# Nanobody mutations at the surface of ferredoxin III

Target, ferredoxin III from Pseudomonadota: MQTQTRDGRAWTPDYLLAIDARVCIGCGRCYKVCGRGVMTLMGVTDEDELVDPDEDDIERKVMALVDAGACIGCGACARVCPTNCQRHGAA

Starting nanobody, numbered sequentially along the chain: QVQLVESGGGLVQAGGSLRLSCAASGIEIRFIYMAWYRQDPGKQRALVARINILGSTKYDDSVKGRFTISRDNAKNTVHLQMNSLKPEDTAVYYCNAGYDYGPLSYWGQGTQVTVSS

The predicted pose of the binder on its target:
């Protein structure tokens, strides 16, 4: 799959395919730059369950993919991620 | 292209065991939930077992203690170990995968499990 810049130069989308919840620190930077609702903040319980981040008894927070189909492959989330938790690639 | 392919179904006598496998391609299972559903004729698919991206599992009450879901990230495969099988476990079993809170999910074609008395 190939798209073009405004002046017709080809580029290839690099879709967000995965977020490693064990590595992610829940900083939210990827969410802020995306704006398309591809990922969201979730809470992690002491039993490793993913829950609403506003729940009581959360051990930590992570970013999770929730609407991967909304991704356009722009790569902005990779550029701002402070850890090596994201995998990108072809659709 | 994401594909899920089930195997390991078949005919077994009551009290016996089967191990279902679901091989995934086009996606790394360590980043998604994996689940097994069953379908009885004329009914909607019902959850049997689920494992989330962090390894937390949930089971239908009817199979607790008898069935175990596990995943092998190196082989990109999820398993359902089915012990102490009963005739009422007879159904088509489907592998399901997707993101924990998103609309995107994937299904296999199903594998028949038949438990005879």

All structures and effects on binding described here were computed, so they are plausible estimates and not measurements.

## Hydrophobic contacts of CDR2 and CDR3

The variant L54→G + Y99→Q was strongly disfavored by the calculation relative to the starting nanobody, which remained the template. In CDR2, L54 had rested against target residues A21, R22, V44 and D48. In CDR3, Y99 had lain against the target's L65 and A68 and hydrogen-bonded to its L17 backbone. The variant could not be placed reliably, perhaps because both mutations removed hydrophobic surface.

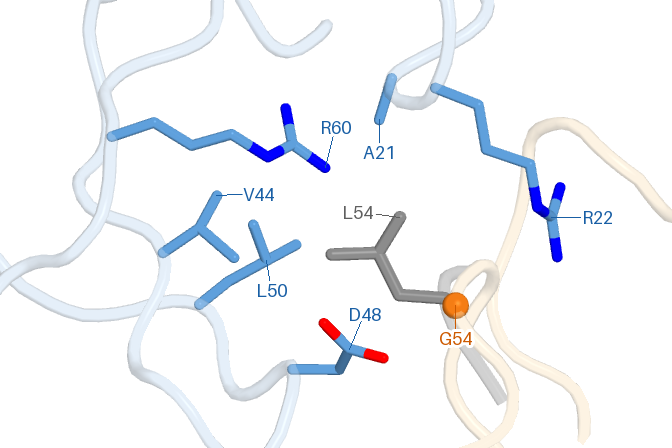
L54→G laid onto the template's pose near target A21, R22, V44 and D48, with the old side chain gray, the new one orange and target residues blue. Each close-up shows one of several predicted models, with close polar atoms joined by dashes; only those that persist from model to model count as bonds in the text.

L54→Y + S56→H + L104→S was predicted to weaken binding. In the template, S56 had touched target D48, while L104 in CDR3 only grazed target A68. No dependable pose emerged. Two new rings in CDR2 may have crowded the site, although the individual effects could not be separated.

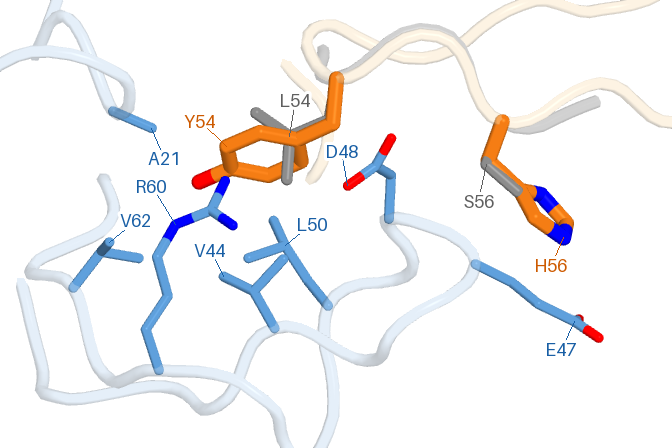
L54→Y + S56→H beside target A21, V44, E47 and D48.

The calculation heavily disfavored L54→R + Y101→L. Y101 in CDR3 had covered target M42, L50 and V66 and hydrogen-bonded to the L50 backbone, a bond that a leucine side chain cannot make. Arginine at 54 would also have brought positive charge toward target R22. Either could have mattered, but the variant's placement was too uncertain to tell.

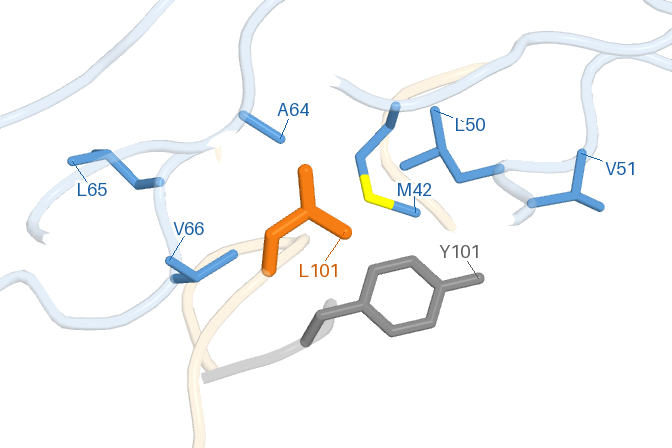
Y101→L laid onto the template's pose near target M42, L50 and V66.

T57→I, in CDR2, was favored and became the template. Neither threonine nor isoleucine made a steady contact with the target, and the backbone hydrogen bond from binder I53 to target R22 disappeared. The contacts therefore did not explain the gain, which may have arisen within the nanobody's own loop.

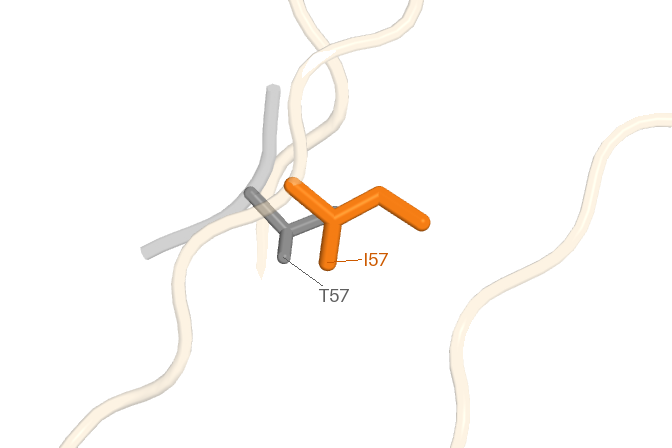
T57→I, with no target residue close enough to be drawn.

## The target surface around D20 and R22

For F31→N + I53→W, the prediction was much weaker binding. F31 in CDR1 had lain across target A18, D20 and R87, and I53 in CDR2 had sat against target A21 and L50. The pair shrank one hydrophobic side chain and greatly enlarged the other, and no trustworthy pose remained to show which mattered more.

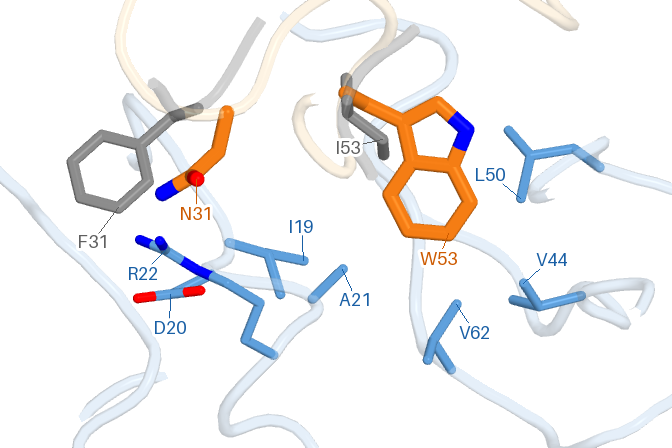
F31→N + I53→W near target I19, D20, A21 and L50.

R30→K + G55→D + Y101→K was predicted to strengthen binding, and all three mutations were carried forward. R30 in CDR1 had formed a salt bridge with target D20 but also stood near the like charges of R22 and R87, whereas K30 made no lasting contact. D55 gave CDR2 a salt bridge to target R22 where glycine had offered nothing. K101 kept only the tyrosine's contact with target M42. Elsewhere, binder Y99 reached V66, P103 met D67, and I53 recovered its backbone bond to R22. Better charge matching around R22 was a plausible explanation, though no mutation was tested separately.

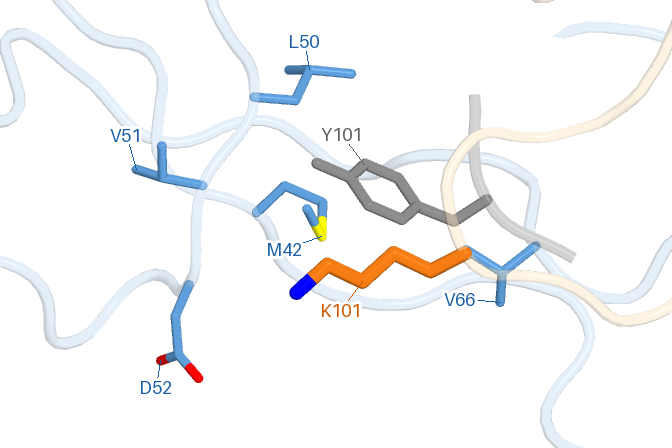
Y101→K beside target M42, L50 and V66.

F31→N on its own was disfavored against this new template. Asparagine touched target I19 and D20 but gave up the ring's contacts with A18 and R87. Hydrogen bonds from binder I53 to R22 and from S56 to the E47 backbone also vanished. A small polar side chain seemed a poor replacement for a broad aromatic face.

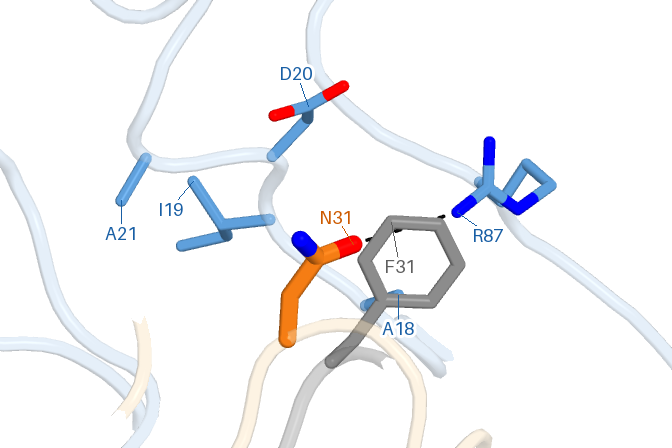
F31→N near target A18, I19, D20 and R87.

## Side-chain size in CDR2

Weaker binding was also predicted for I57→F. Both residues merely brushed target E49, so the ring added no useful contact. The I53 backbone bond to target R22 was lost, but it had also been lost with the favored T57→I and was an unconvincing cause. Position 57 may simply have suited a branched aliphatic residue better than a polar or aromatic one.

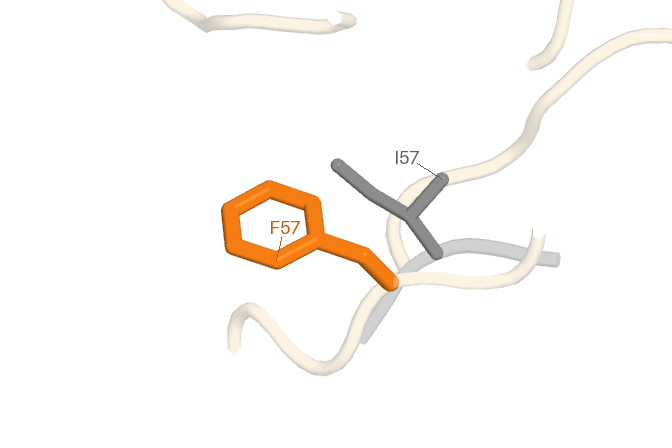
I57→F, with no target residue near enough to appear.

I53→F was strongly disfavored. Phenylalanine preserved the contacts with target A21 and L50 and the backbone bond to R22. Other binder residues shifted: S56 settled against E49, K101 reached V66, and Y99 exchanged its V66 contact for a hydrogen bond to the L17 backbone. These changes did not account for so large a penalty. Together with the earlier tryptophan variant, the result suggested that an aromatic ring fitted poorly at 53.

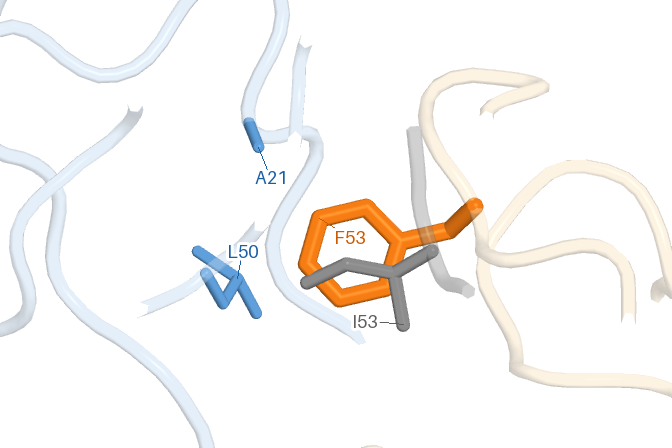
I53→F against target A21 and L50.

L54→Y + S56→T was predicted to weaken binding greatly and yielded no reliable pose. In the template, S56 lay against target D48 and hydrogen-bonded to both E49 and the E47 backbone. Threonine retained a hydroxyl but added a methyl group, while tyrosine put a long, flat ring in place of the compact leucine. Tyrosine at 54 had now appeared in two disfavored variants, though never alone.

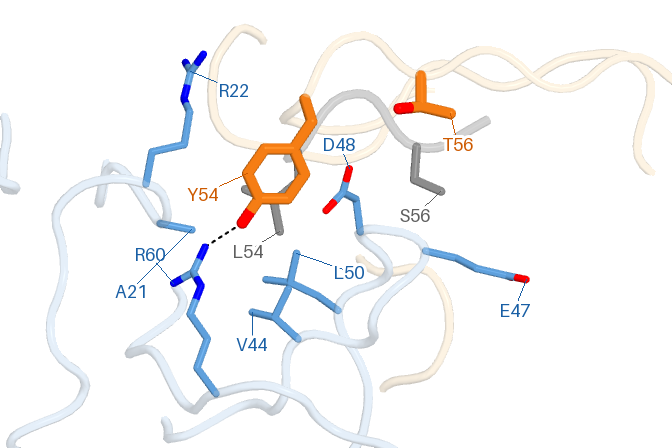
L54→Y + S56→T near target A21, R22, V44, E47 and D48.

## Contacts from the A18 strand to L50

The calculation disfavored D100→S in CDR3. Aspartate had rested on target L50, whereas the smaller serine only skimmed L50 and L65. The hydrogen bonds from binder I53 to R22 and from S56 to E47 were lost too. Because D100 had formed no salt bridge with the target, reduced reach was a reasonable explanation, although a role for its charge could not be excluded.

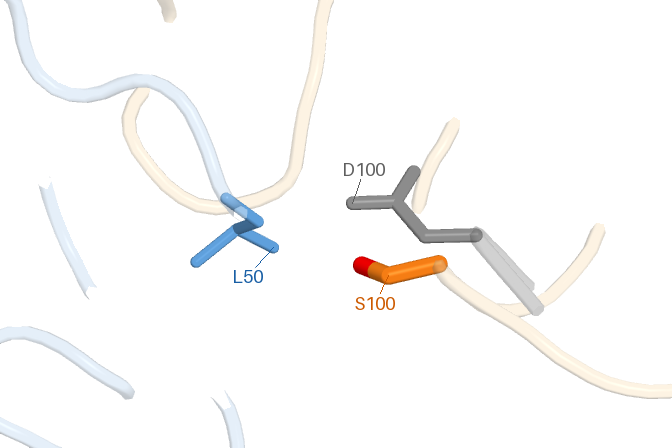
D100→S beside target L50.

With F31→R, predicted binding fell sharply. Arginine might have been expected to pair with target D20, but the phenylalanine it replaced also touched A18 and the positively charged R87. The model found no convincing placement. As with asparagine, the aromatic face was gone, and repulsion from R87 may have added to the cost.

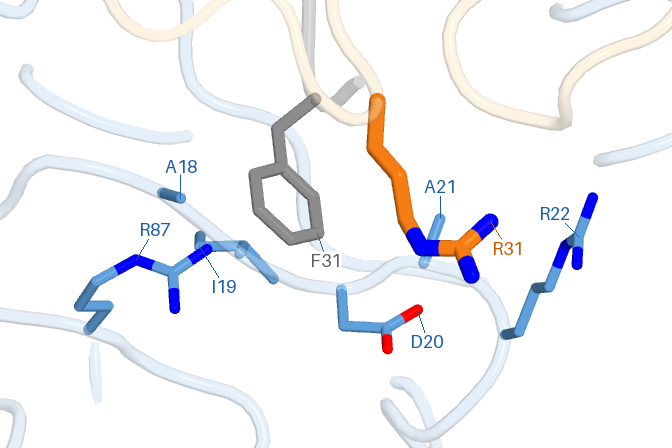
F31→R near target A18, D20, R22 and R87.

L54→V was strongly disfavored, despite being a conservative mutation. Valine kept the contact with target D48 but no longer reached A21, R22 or V44, and the hydrogen bonds from I53 to R22 and from S56 to E47 disappeared. Binder K30 gained contact and a backbone bond with R22, and K58 formed a salt bridge with E49, without making up the loss. This variant isolated position 54 and suggested that leucine's length and shape were needed to span the site.

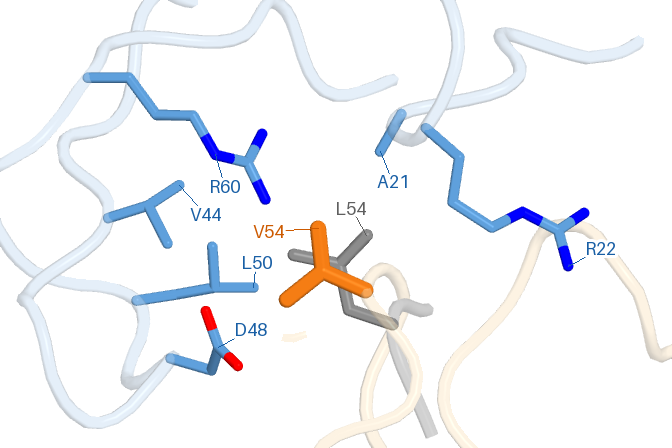
L54→V among target A21, R22, V44 and D48.

D55→E was predicted to weaken binding. Glutamate maintained the salt bridge with target R22 and also lay against that residue, while the I53 backbone bond to R22 was lost. The extra methylene may have made the same charge pair in a less suitable geometry.

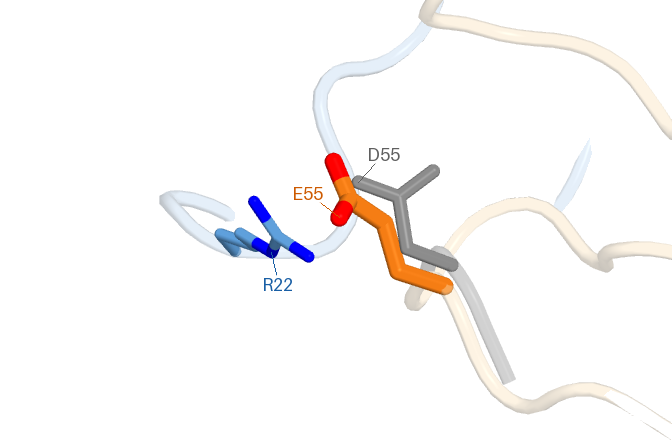
D55→E beside target R22.

## The D67 region and the acidic E47–E49 stretch

The calculation favored F31→W + L104→E, which became the template. Tryptophan kept an aromatic face on target A18 and D20, though it no longer touched R87. E104 exchanged leucine's contact with target A68 for a hydrogen bond to the backbone of G69, in the same short helix, despite approaching the like charge of D67. Binder L54 also gained a backbone bond to R22. The larger ring, the new hydrogen bonds or both could have supplied the gain.

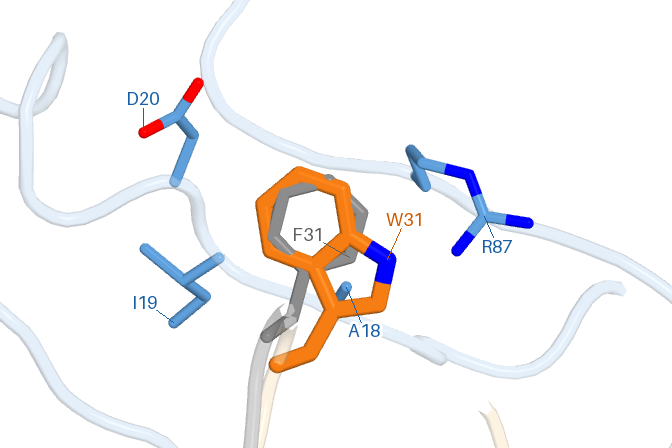
F31→W near target A18, I19, D20 and R87.

D100→E left predicted binding essentially unchanged and was not adopted. The longer side chain touched target M42 as well as L50, binder N52 reached L50, and E104 no longer sat near D67. Against this, target E49 lost its salt bridge with binder R50 and its hydrogen bond with S56. Gains and losses may have cancelled, so position 100 appeared to tolerate either acidic residue better than serine.

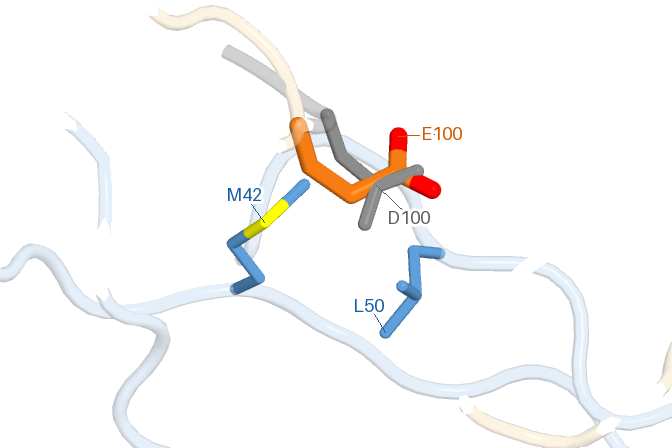
D100→E beside target M42 and L50.

R50→S + S56→R + P103→Q was disfavored by the calculation. In CDR2, serine at 50 abandoned the salt bridge with target E49. R56 stretched along target E47, D48 and E49 and formed a salt bridge with E47, but gave up serine's hydrogen bonds. In CDR3, Q103 only grazed target V66, where proline had rested on D67, and the I53 backbone bond to R22 was lost as well. The new charge pair apparently did not offset these losses, although no single mutation could be blamed.

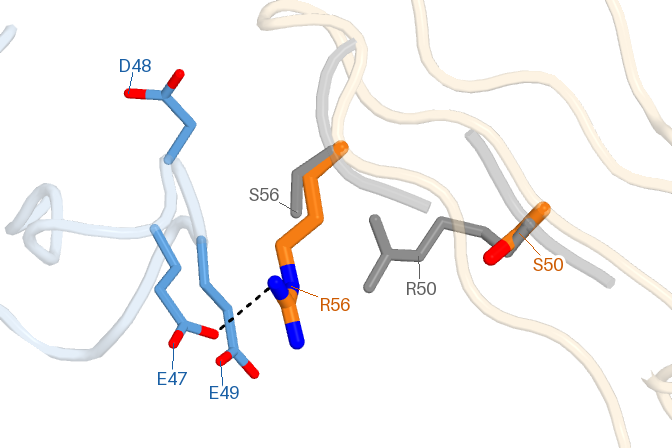
R50→S + S56→R near target E47, D48 and E49.

## What the target asks of a binder

The best design carried R30→K + F31→W + G55→D + T57→I + Y101→K + L104→E. It was predicted to bind far more strongly than the starting nanobody, with moderate confidence in the modelled interface.

Its sequence was: QVQLVESGGGLVQAGGSLRLSCAASGIEIKWIYMAWYRQDPGKQRALVARINILDSIKYDDSVKGRFTISRDNAKNTVHLQMNSLKPEDTAVYYCNAGYDKGPESYWGQGTQVTVSS

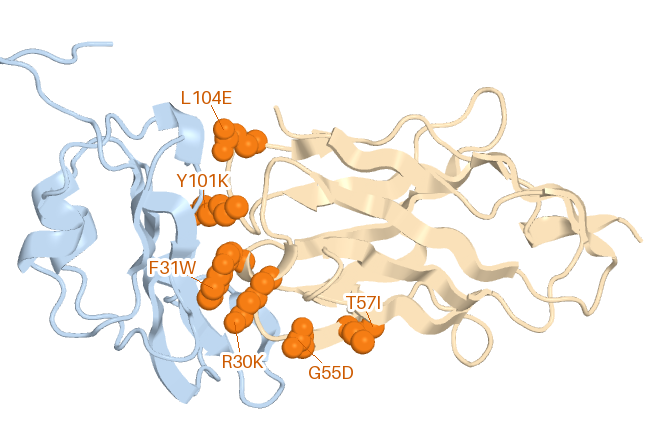
The final complex, with the target pale blue, the binder pale orange and side chains that differ from the start as orange spheres.

The predictions favored a close aliphatic fit in CDR2, with leucine at 54 spanning target A21, R22, V44 and D48, and isoleucine at 53 against L50. In CDR1, they favored an aromatic residue at 31 over target A18 and D20. Isoleucine was preferred at 57, for reasons the contacts did not reveal.

Around these residues, the favored design matched the target's charges: binder D55 paired with R22, R50 with E49, and E28 with R87, although E28 was never varied. S56 supplied hydrogen bonds to the E47–E49 stretch. In CDR3, Y99 covered target L65, V66 and A68, P103 rested on D67, and position 100 accepted aspartate or glutamate against L50. K30, W31, D55, K101 and E104 all entered in combinations, so their individual benefits remained uncertain.

The calculation argued against every replacement tried for L54, aromatic rings at 53, phenylalanine at 57, asparagine or arginine at 31, serine at 100 and glutamate at 55. Keeping or adding a salt bridge did not suffice, and the predictions tended to favor side chains whose size and shape also fitted the site.